# Nanobody swaps against a DsrE family protein

Target, a DsrE family protein from the PVC group: MKVAIIVISDPQSGGDEAEGRAINALVLAHECKEGGDEVALIFKGAGTRWPERLSRLDHRASALYNSVRDTVRGASRTCAKNFGAAESAVAAGVPLIADTPLAGTEGVLGLRPYLADDWKLVVF

Starting nanobody, numbered sequentially along the chain: QVQLVESGGGLVQPGGSLRLSCAASGFTVRKYVIAWFRQAPGKEREGVSWLYASTDTTTYVDSVKDRFTISRHNANNTVYLQMNMLKPEDTAIYYCAAISPLALGVGAESAAYWGQGTQVTVSS

Predicted structure:
């Protein structure tokens, strides 16, 4: 099975909901990886702030994130720029992806190619 | 029956090297976060190094970075800690621990299984 997991929730919202969404996205990545599935973990929108947070040793999801780190495909470039996360995502080793043009921007990480290639998409 | 058995400790002069081994039985080391902790006399156990599940991703505390290297040998279900440029402050009992990748945290409180420890003494 091919699964694309998109994290959009904002760690700056400061509540358990955003962190819970991110943790559950990582749990799904772990489940699918252990099940032998092809997994693409993707950060878009405000979710582009997560790579820096999750890379901290003292973050409660550190064990989980680092255990699925190899599934990370990237962060959407324009999203990361708009949410002030471009430098922090790169510093966390997450590439900025701009494979889809969007007028007036430097491009975004597109989701349509995943849909066209029969990936199951799950948004958190 | 889960078991972790540490070996390779001993007495070494400052600047010397040791290689610690953590042999596991009853589970596959690749499926867990394997960590080395150490406990100096009168201090709490502190994390030293982490090797994450199902990947080659590693983390080190700053005090041992560039001196210690954690590695995994899947064929013999064993994790190693190569300790170079040893200092007197590295003197401690070193413990191997297994942390579920689903655990929330990477500290001692998150460990599911512990070895019995091996003494490392760095004496001038």
């Amino acid at each position: 099975m091919k699964v694309a997991i998109i994290v959009i929730s904002d760690p700056q919202s400061g509540g358990d909901e955003a962190e819970g969404r991110a943790i559950n996205a990582l749990v799904l990545a772990h489940e699918c990886k252990e099940g032998g599935d092809e997994v693409a973990l993707i950060f878009k929108g405000a979710g582009t702030r997560w790579p820096e947070r999750l890379s901290r040793l003292d973050h409660r999801a550190s064990a989980l994130y680092n255990s699925v780190r190899d599934t990370v495909r990237g962060a959407s470039r324009t999203c990361a720029k708009n949410f002030g996360a471009a430098e922090s995502a790169v510093a966390a080793g997450v590439p900025l992806i701009a494979d889809t043009p969007l007028a007036g921007t430097e491009g975004v990480l597109g989701l349509r190619p995943y849909l066209a290639d029969d990936w199951k998409l799950v948004v958190f | 029956q889960v078991q972790l058995v540490e070996s390779g400790g001993g007495l070494v002069q400052p600047g010397g090297s040791l290689r610690l081994s953590c042999a596991a039985s009853g589970f596959t080391v690749r499926k867990y976060v394997i960590a080395w902790f150490r406990q100096a006399p009168g201090k709490e156990r502190e994390g030293v190094s982490w090797l994450y599940a199902s990947t080659d991703t590693t983390t080190y505390v700053d005090s041992v970075k560039d001196r210690f290297t954690i590695s995994r040998h899947n064929a013999n279900n064993t994790v190693y800690l190569q300790m170079n440029m040893l200092k007197p402050e590295d003197t401690a009992i070193y413990y191997c621990a297994a942390i579920s990748p689903l655990a929330l945290g990477v500290g001692a409180e998150s460990a599911a299984y512990w070895g019995q420890g091996t003494q490392v003494t760095v004496s001038s």

All structures and binding effects described here were computed, and none was measured.

## The CDR3 edge near target Arg60

Leu104→Gln/Ala112→Asp changed a leucine resting on target Arg60 and an alanine with no steady target contact. Predicted affinity improved over the starting nanobody, and this design became the baseline. Gln104 still lay against Arg60, Asp112 found no partner, and binder Tyr52 gained contact with target Ser67. Glutamine may suit a charged neighbour better than leucine, but neither swap was tested alone.

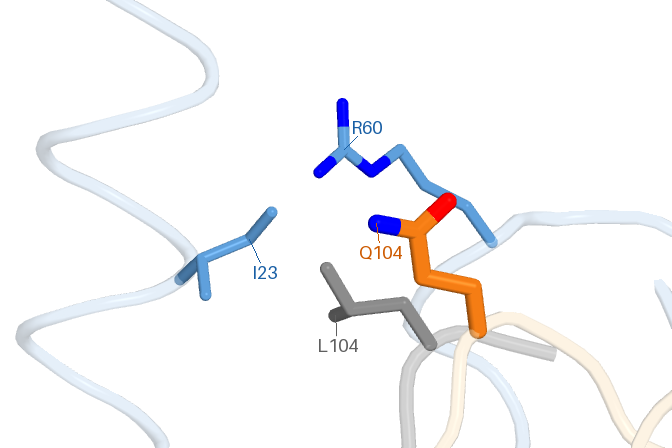
Leu104→Gln, with the old side chain gray, the new one orange, and target Ile23 and Arg60 blue. Here and below, any dashes link polar atoms that lie close in one sampled model; the text goes by what most predictions agree on, which may be fewer bonds.

## CDR2 and CDR3 along the target helices

Tyr52→Ser/Gly105→Trp replaced a CDR2 ring covering target Ala63, Asn66 and Ser67, and a CDR3 glycine whose backbone hydrogen-bonded to that of target Arg60. The variant was expected to bind far less tightly than the baseline and was dropped. No reliable complex emerged. Either the missing ring or crowding at position 105 could have been responsible.

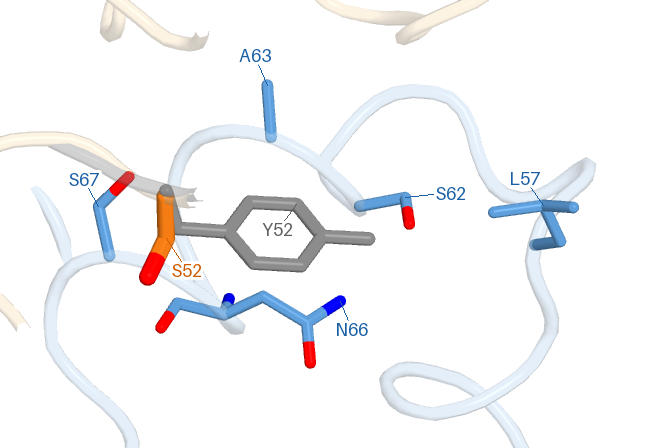
Tyr52→Ser overlaid on the baseline pose, near target Ala63, Asn66 and Ser67.

Thr59→Leu/Pro101→Tyr altered a CDR2 threonine touching target Leu57, and a CDR3 proline that sat against target His30 and shared a backbone hydrogen bond with Leu64. Modelled binding was judged far worse, so the baseline stood. The binder's placement was uncertain. Tyrosine perhaps overfilled the proline's space, although Leu59 may also have contributed.

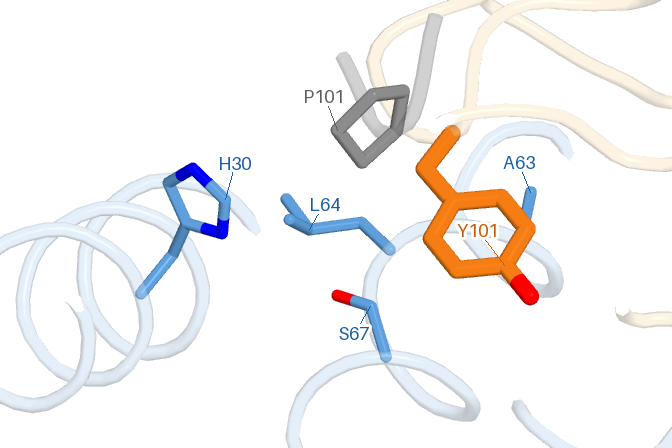
Pro101→Tyr beside target His30, Ala63, Leu64 and Ser67.

Tyr52→Gly/Gly105→Gln removed the side chain lying on target Ala63, Asn66 and Ser67 and added one at the backbone link to Arg60. The pair was predicted to be strongly affinity-lowering and was discarded. With no dependable pose, lost packing and a strained CDR3 turn were only plausible causes.

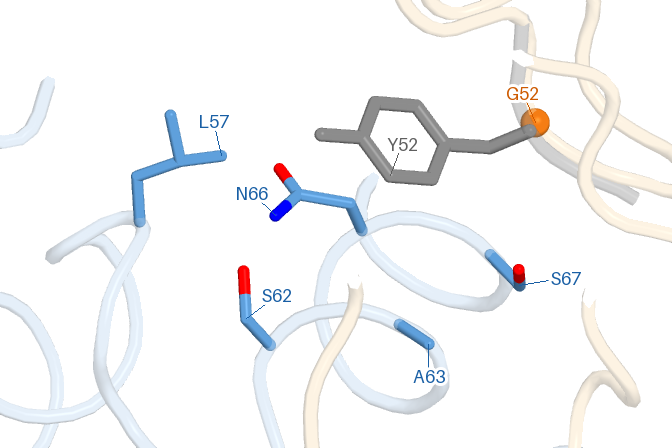
Tyr52→Gly on the baseline pose, with target Ala63, Asn66 and Ser67.

Tyr52→Asp/Val106→Met exchanged the same tyrosine and a CDR3 valine nestled against target Leu57, Ser62 and Ala63. Here computed binding got much worse, and the baseline was kept. New contacts could not be assigned. Burying aspartate's charge would probably be costly, and methionine may have been too long for the valine's site.

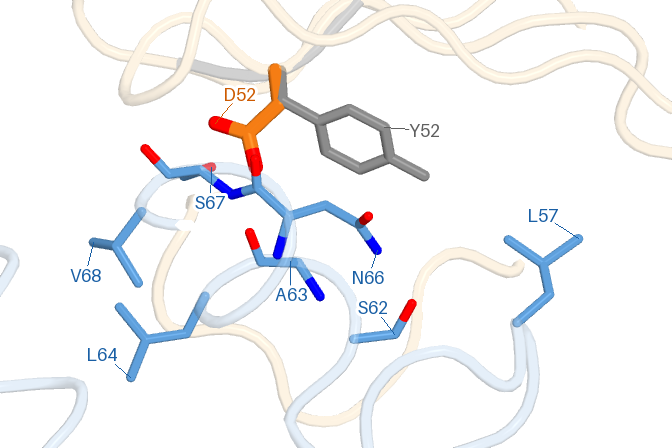
Tyr52→Asp superimposed on the baseline pose, by target Ala63, Asn66 and Ser67.

Thr57→Gln/Val106→Met paired that valine swap with a change to a CDR2 threonine that only grazed target Asn66 and Arg69. Applied to the baseline, it heavily disfavored predicted binding and was set aside. The complex was poorly defined even with Tyr52 intact. The recurrence of Met106 cast suspicion on it without clearing Gln57.

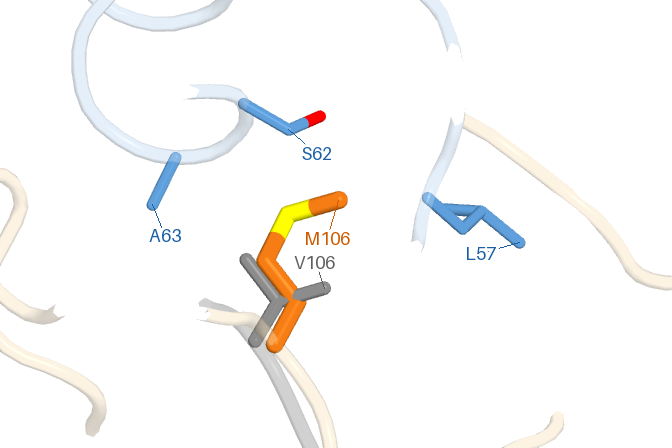
Val106→Met beside target Leu57, Ser62 and Ala63.

Tyr52→Asn/Ser100→Thr replaced the ring on the target helix and a CDR3 serine in faint contact with target Ala63. Predicted affinity fell sharply, leaving the baseline unchanged. No trustworthy pose was found. A small amide probably could not replace the ring's broad surface, though threonine's extra methyl might also have disturbed CDR3.

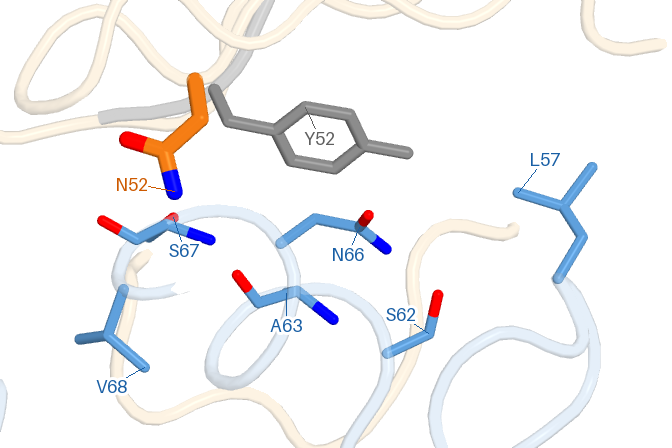
Tyr52→Asn laid over the baseline pose, near target Ala63, Asn66 and Ser67.

Pro101→Gly/Val106→Leu changed the proline at target His30 and Leu64 and the valine at target Leu57, Ser62 and Ala63. This design was expected to bind much more weakly and was not kept. Its position on the target was unresolved. Glycine may have loosened a loop that proline held rigid, while leucine may have needed more room than valine.

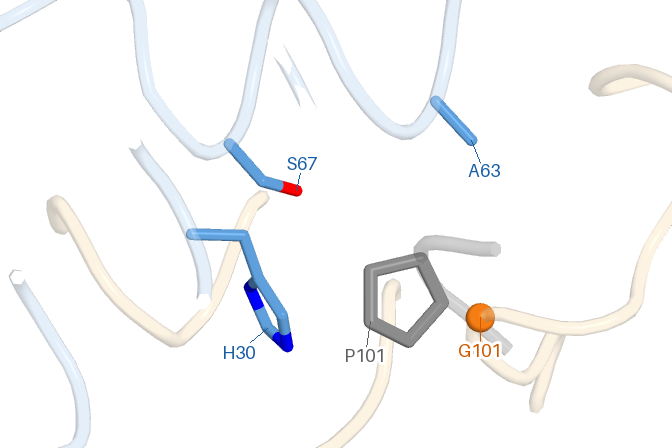
Pro101→Gly on the baseline pose, with target His30, Ala63 and Ser67.

Tyr52→Pro/Ala103→Ser swapped the helix-facing tyrosine and a CDR3 alanine that brushed target Arg60 and Ala63. Its computed binding was judged far poorer than the baseline's, and it was dropped. No interface could be read with confidence. Proline lacks both the aromatic face and a backbone NH, so it may have distorted CDR2; serine's share was unknown.

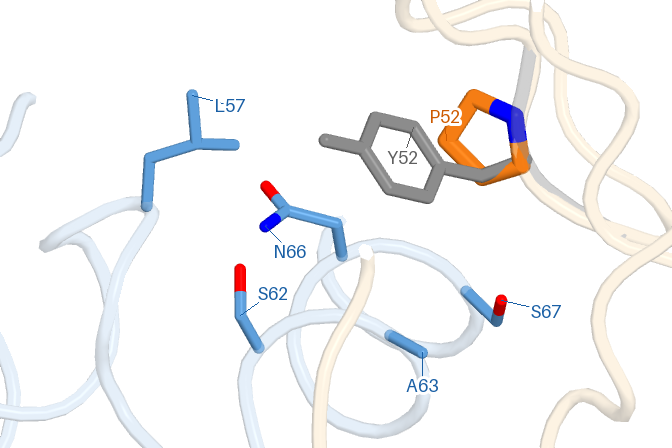
Tyr52→Pro overlaid on the baseline pose, by target Ala63, Asn66 and Ser67.

Tyr52→Leu/Leu102→Gln replaced the tyrosine again, along with a CDR3 leucine leaning on target His30. The prediction marked it as severely affinity-lowering, so the baseline remained. The binder had no settled placement. Hydrophobic bulk may not substitute for a flat ring at position 52, or glutamine may have weakened the His30 contact.

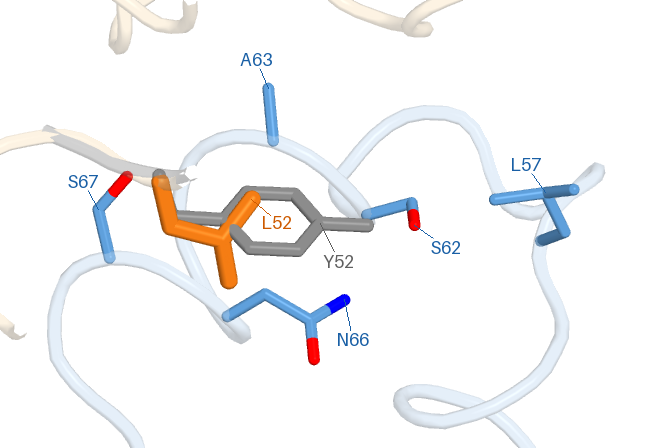
Tyr52→Leu on the baseline pose, beside target Ala63, Asn66 and Ser67.

Pro101→Thr/Leu102→Trp changed both binder residues resting on target His30, including the proline bonded to the Leu64 backbone. Modelled binding became far worse, and neither swap was retained. No credible pose showed why, but a less constrained backbone carrying a bulky indole might have fitted poorly.

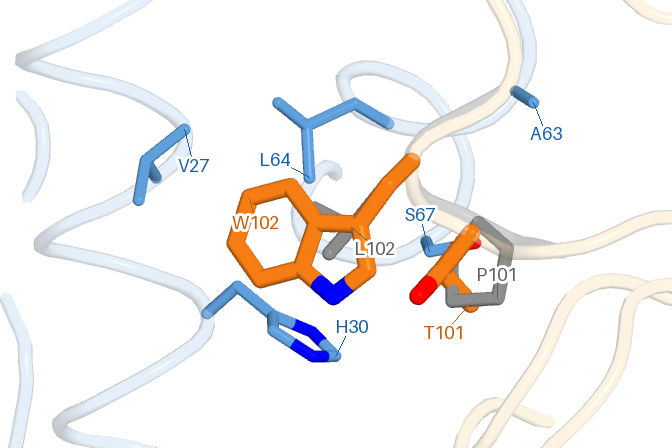
Pro101→Thr/Leu102→Trp superimposed on the baseline pose, near target Val27, His30 and Leu64.

## Around target Asn66 and the Leu57 loop

Thr55→Ser/Gly107→Trp altered a CDR2 threonine lightly touching target Lys33, Asn66, Ser67 and Asp70, and a CDR3 glycine with no stable contact. The pair favored binding in the prediction and became the new baseline.

Ser55 hydrogen-bonded to the target Asn66 backbone and lay against Ser67 and Asp70, while Trp107 covered target Leu57 and Asp58. Binder Thr57 also packed against Asn66 and bonded to its backbone. In exchange, binder Tyr52 left target Ser67, and binder Ser54 lost its hydrogen bonds to target Lys33 and Glu34. The indole's added surface and a closer fit of the smaller serine may together have outweighed those losses.

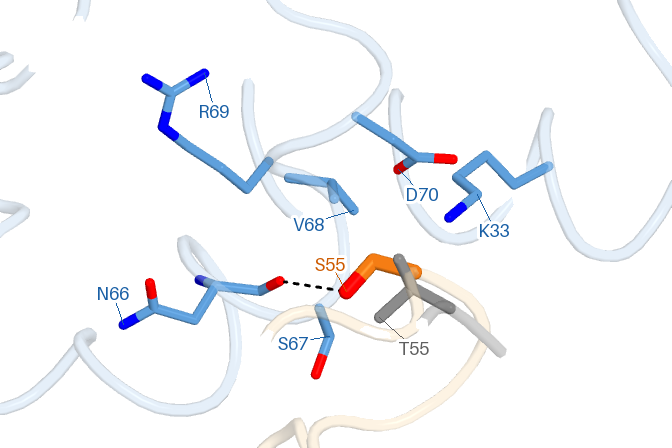
Thr55→Ser among target Lys33, Asn66, Ser67 and Asp70.

Ala103→Val/Val106→Tyr enlarged the alanine skimming target Arg60 and Ala63 and the valine seated on target Leu57 and Ala63. The variant was expected to bind far less tightly than the baseline and was discarded.

Val103 remained marginal, and Tyr106 made no lasting contact. Binder Gly105 lost its backbone bond to target Arg60, and binder Leu102 left target Leu64. Binder Trp107 traded target Asp58 for Ala63 and a bond to the Leu57 backbone, while binder Gln104 bonded to Arg60. The tyrosine probably could not fit the valine's site and displaced the loop.

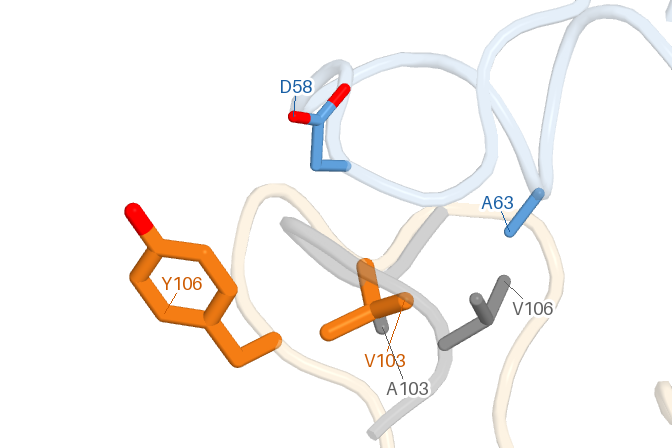
Ala103→Val/Val106→Tyr near target Asp58 and Ala63, with the old binder laid onto the new pose.

Ala53→Gly/Thr57→His changed two CDR2 residues: an alanine whose backbone hydrogen-bonded to target Ser67, and the threonine packed and bonded at target Asn66. Predicted affinity improved greatly, and both swaps entered the baseline.

Gly53 had no steady contact, but His57 lay across target Asn66 and Arg69. Binder Tyr52 gave up target Ala63 and gained a hydrogen bond to Asn66, and the binder Ser54 backbone regained its bond to target Lys33. The imidazole may have offered a broader packing face while glycine let the loop resettle; their contributions were not separated.

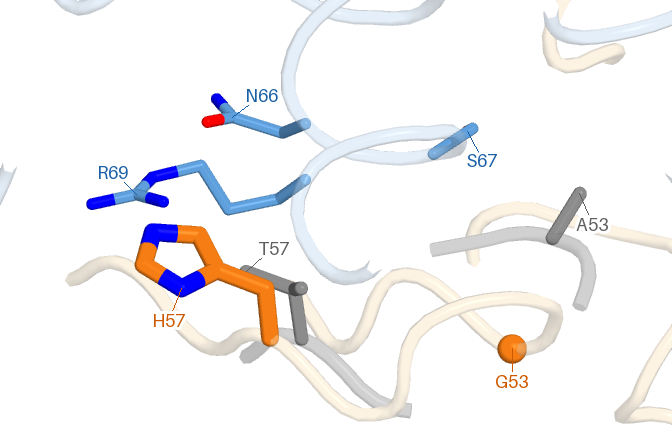
Ala53→Gly/Thr57→His beside target Asn66, Ser67 and Arg69.

Leu102→Met/Gly105→Pro replaced the leucine on target His30 and Leu64 and a glycine by then only glancing off target Arg60 and Ala63. Modelled binding was judged worse, and the baseline stood.

Met102 kept only Leu64, and Pro105 pressed on Ala63. Binder Val106 lost Ala63, and binder Trp107 lost target Leu57 and Asp58. Proline may have reshaped CDR3 at a cost that new contacts did not repay: binder Tyr52 touched Ala63, and binder His57 and Gln104 hydrogen-bonded to target Asn66 and the Asp58 backbone, respectively.

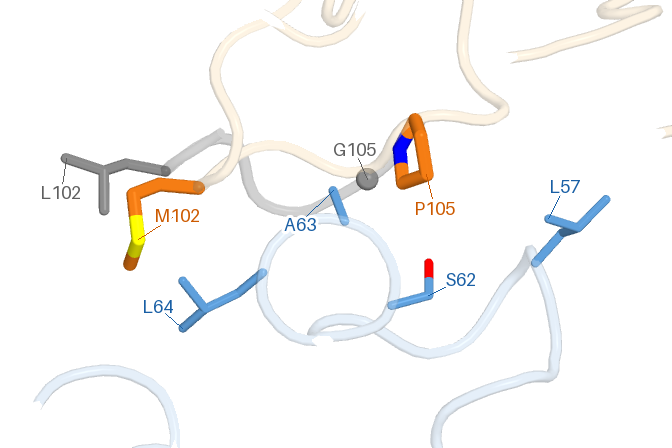
Leu102→Met/Gly105→Pro near target Leu57, Ala63 and Leu64, with the old binder overlaid on the new pose.

Val33→Gln/Tyr52→Val changed a CDR1 valine at the fringe of target Ala63 and Ser67, and the tyrosine that packed against and hydrogen-bonded to target Asn66. The design was predicted to be strongly affinity-lowering and was dropped. Its pose was unreliable. Valine offers neither the ring nor the hydroxyl, a likely cost, though Gln33 could also have interfered.

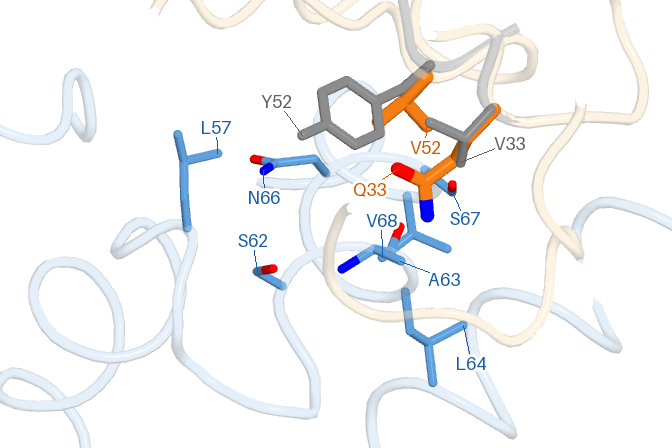
Val33→Gln/Tyr52→Val on the baseline pose, with target Ala63, Asn66 and Ser67.

## The whole interface

The best design carried Ala53→Gly/Thr55→Ser/Thr57→His/Leu104→Gln/Gly107→Trp/Ala112→Asp. It had a confidently modelled interface and was predicted to bind far better than the starting nanobody.

Final sequence: QVQLVESGGGLVQPGGSLRLSCAASGFTVRKYVIAWFRQAPGKEREGVSWLYGSSDHTTYVDSVKDRFTISRHNANNTVYLQMNMLKPEDTAIYYCAAISPLAQGVWAESADYWGQGTQVTVSS

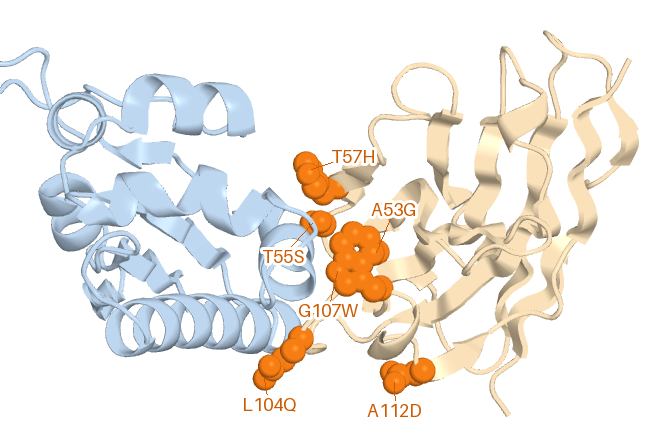
The final complex, with the target pale blue, the binder pale orange and side chains that differ from the start as orange spheres.

The predictions favored keeping a binder core of aromatic Tyr52 at target Asn66, rigid Pro101 and aliphatic Leu102 at target His30 and Leu64, and compact Val106 at target Leu57 and Ala63, preceded by Gly105. Binder Lys31, salt-bridged to target Glu34, and binder Trp50, resting on target Leu57, were never varied.

Around that core, the predictions favored small residues at binder positions 53 and 55, histidine at 57, polar glutamine at 104 and tryptophan at 107. They disfavored designs with a non-aromatic residue at 52, a larger side chain at 106, or replacements at 101, 102 or 105. Because all swaps came in pairs, each single-position preference remained an inference.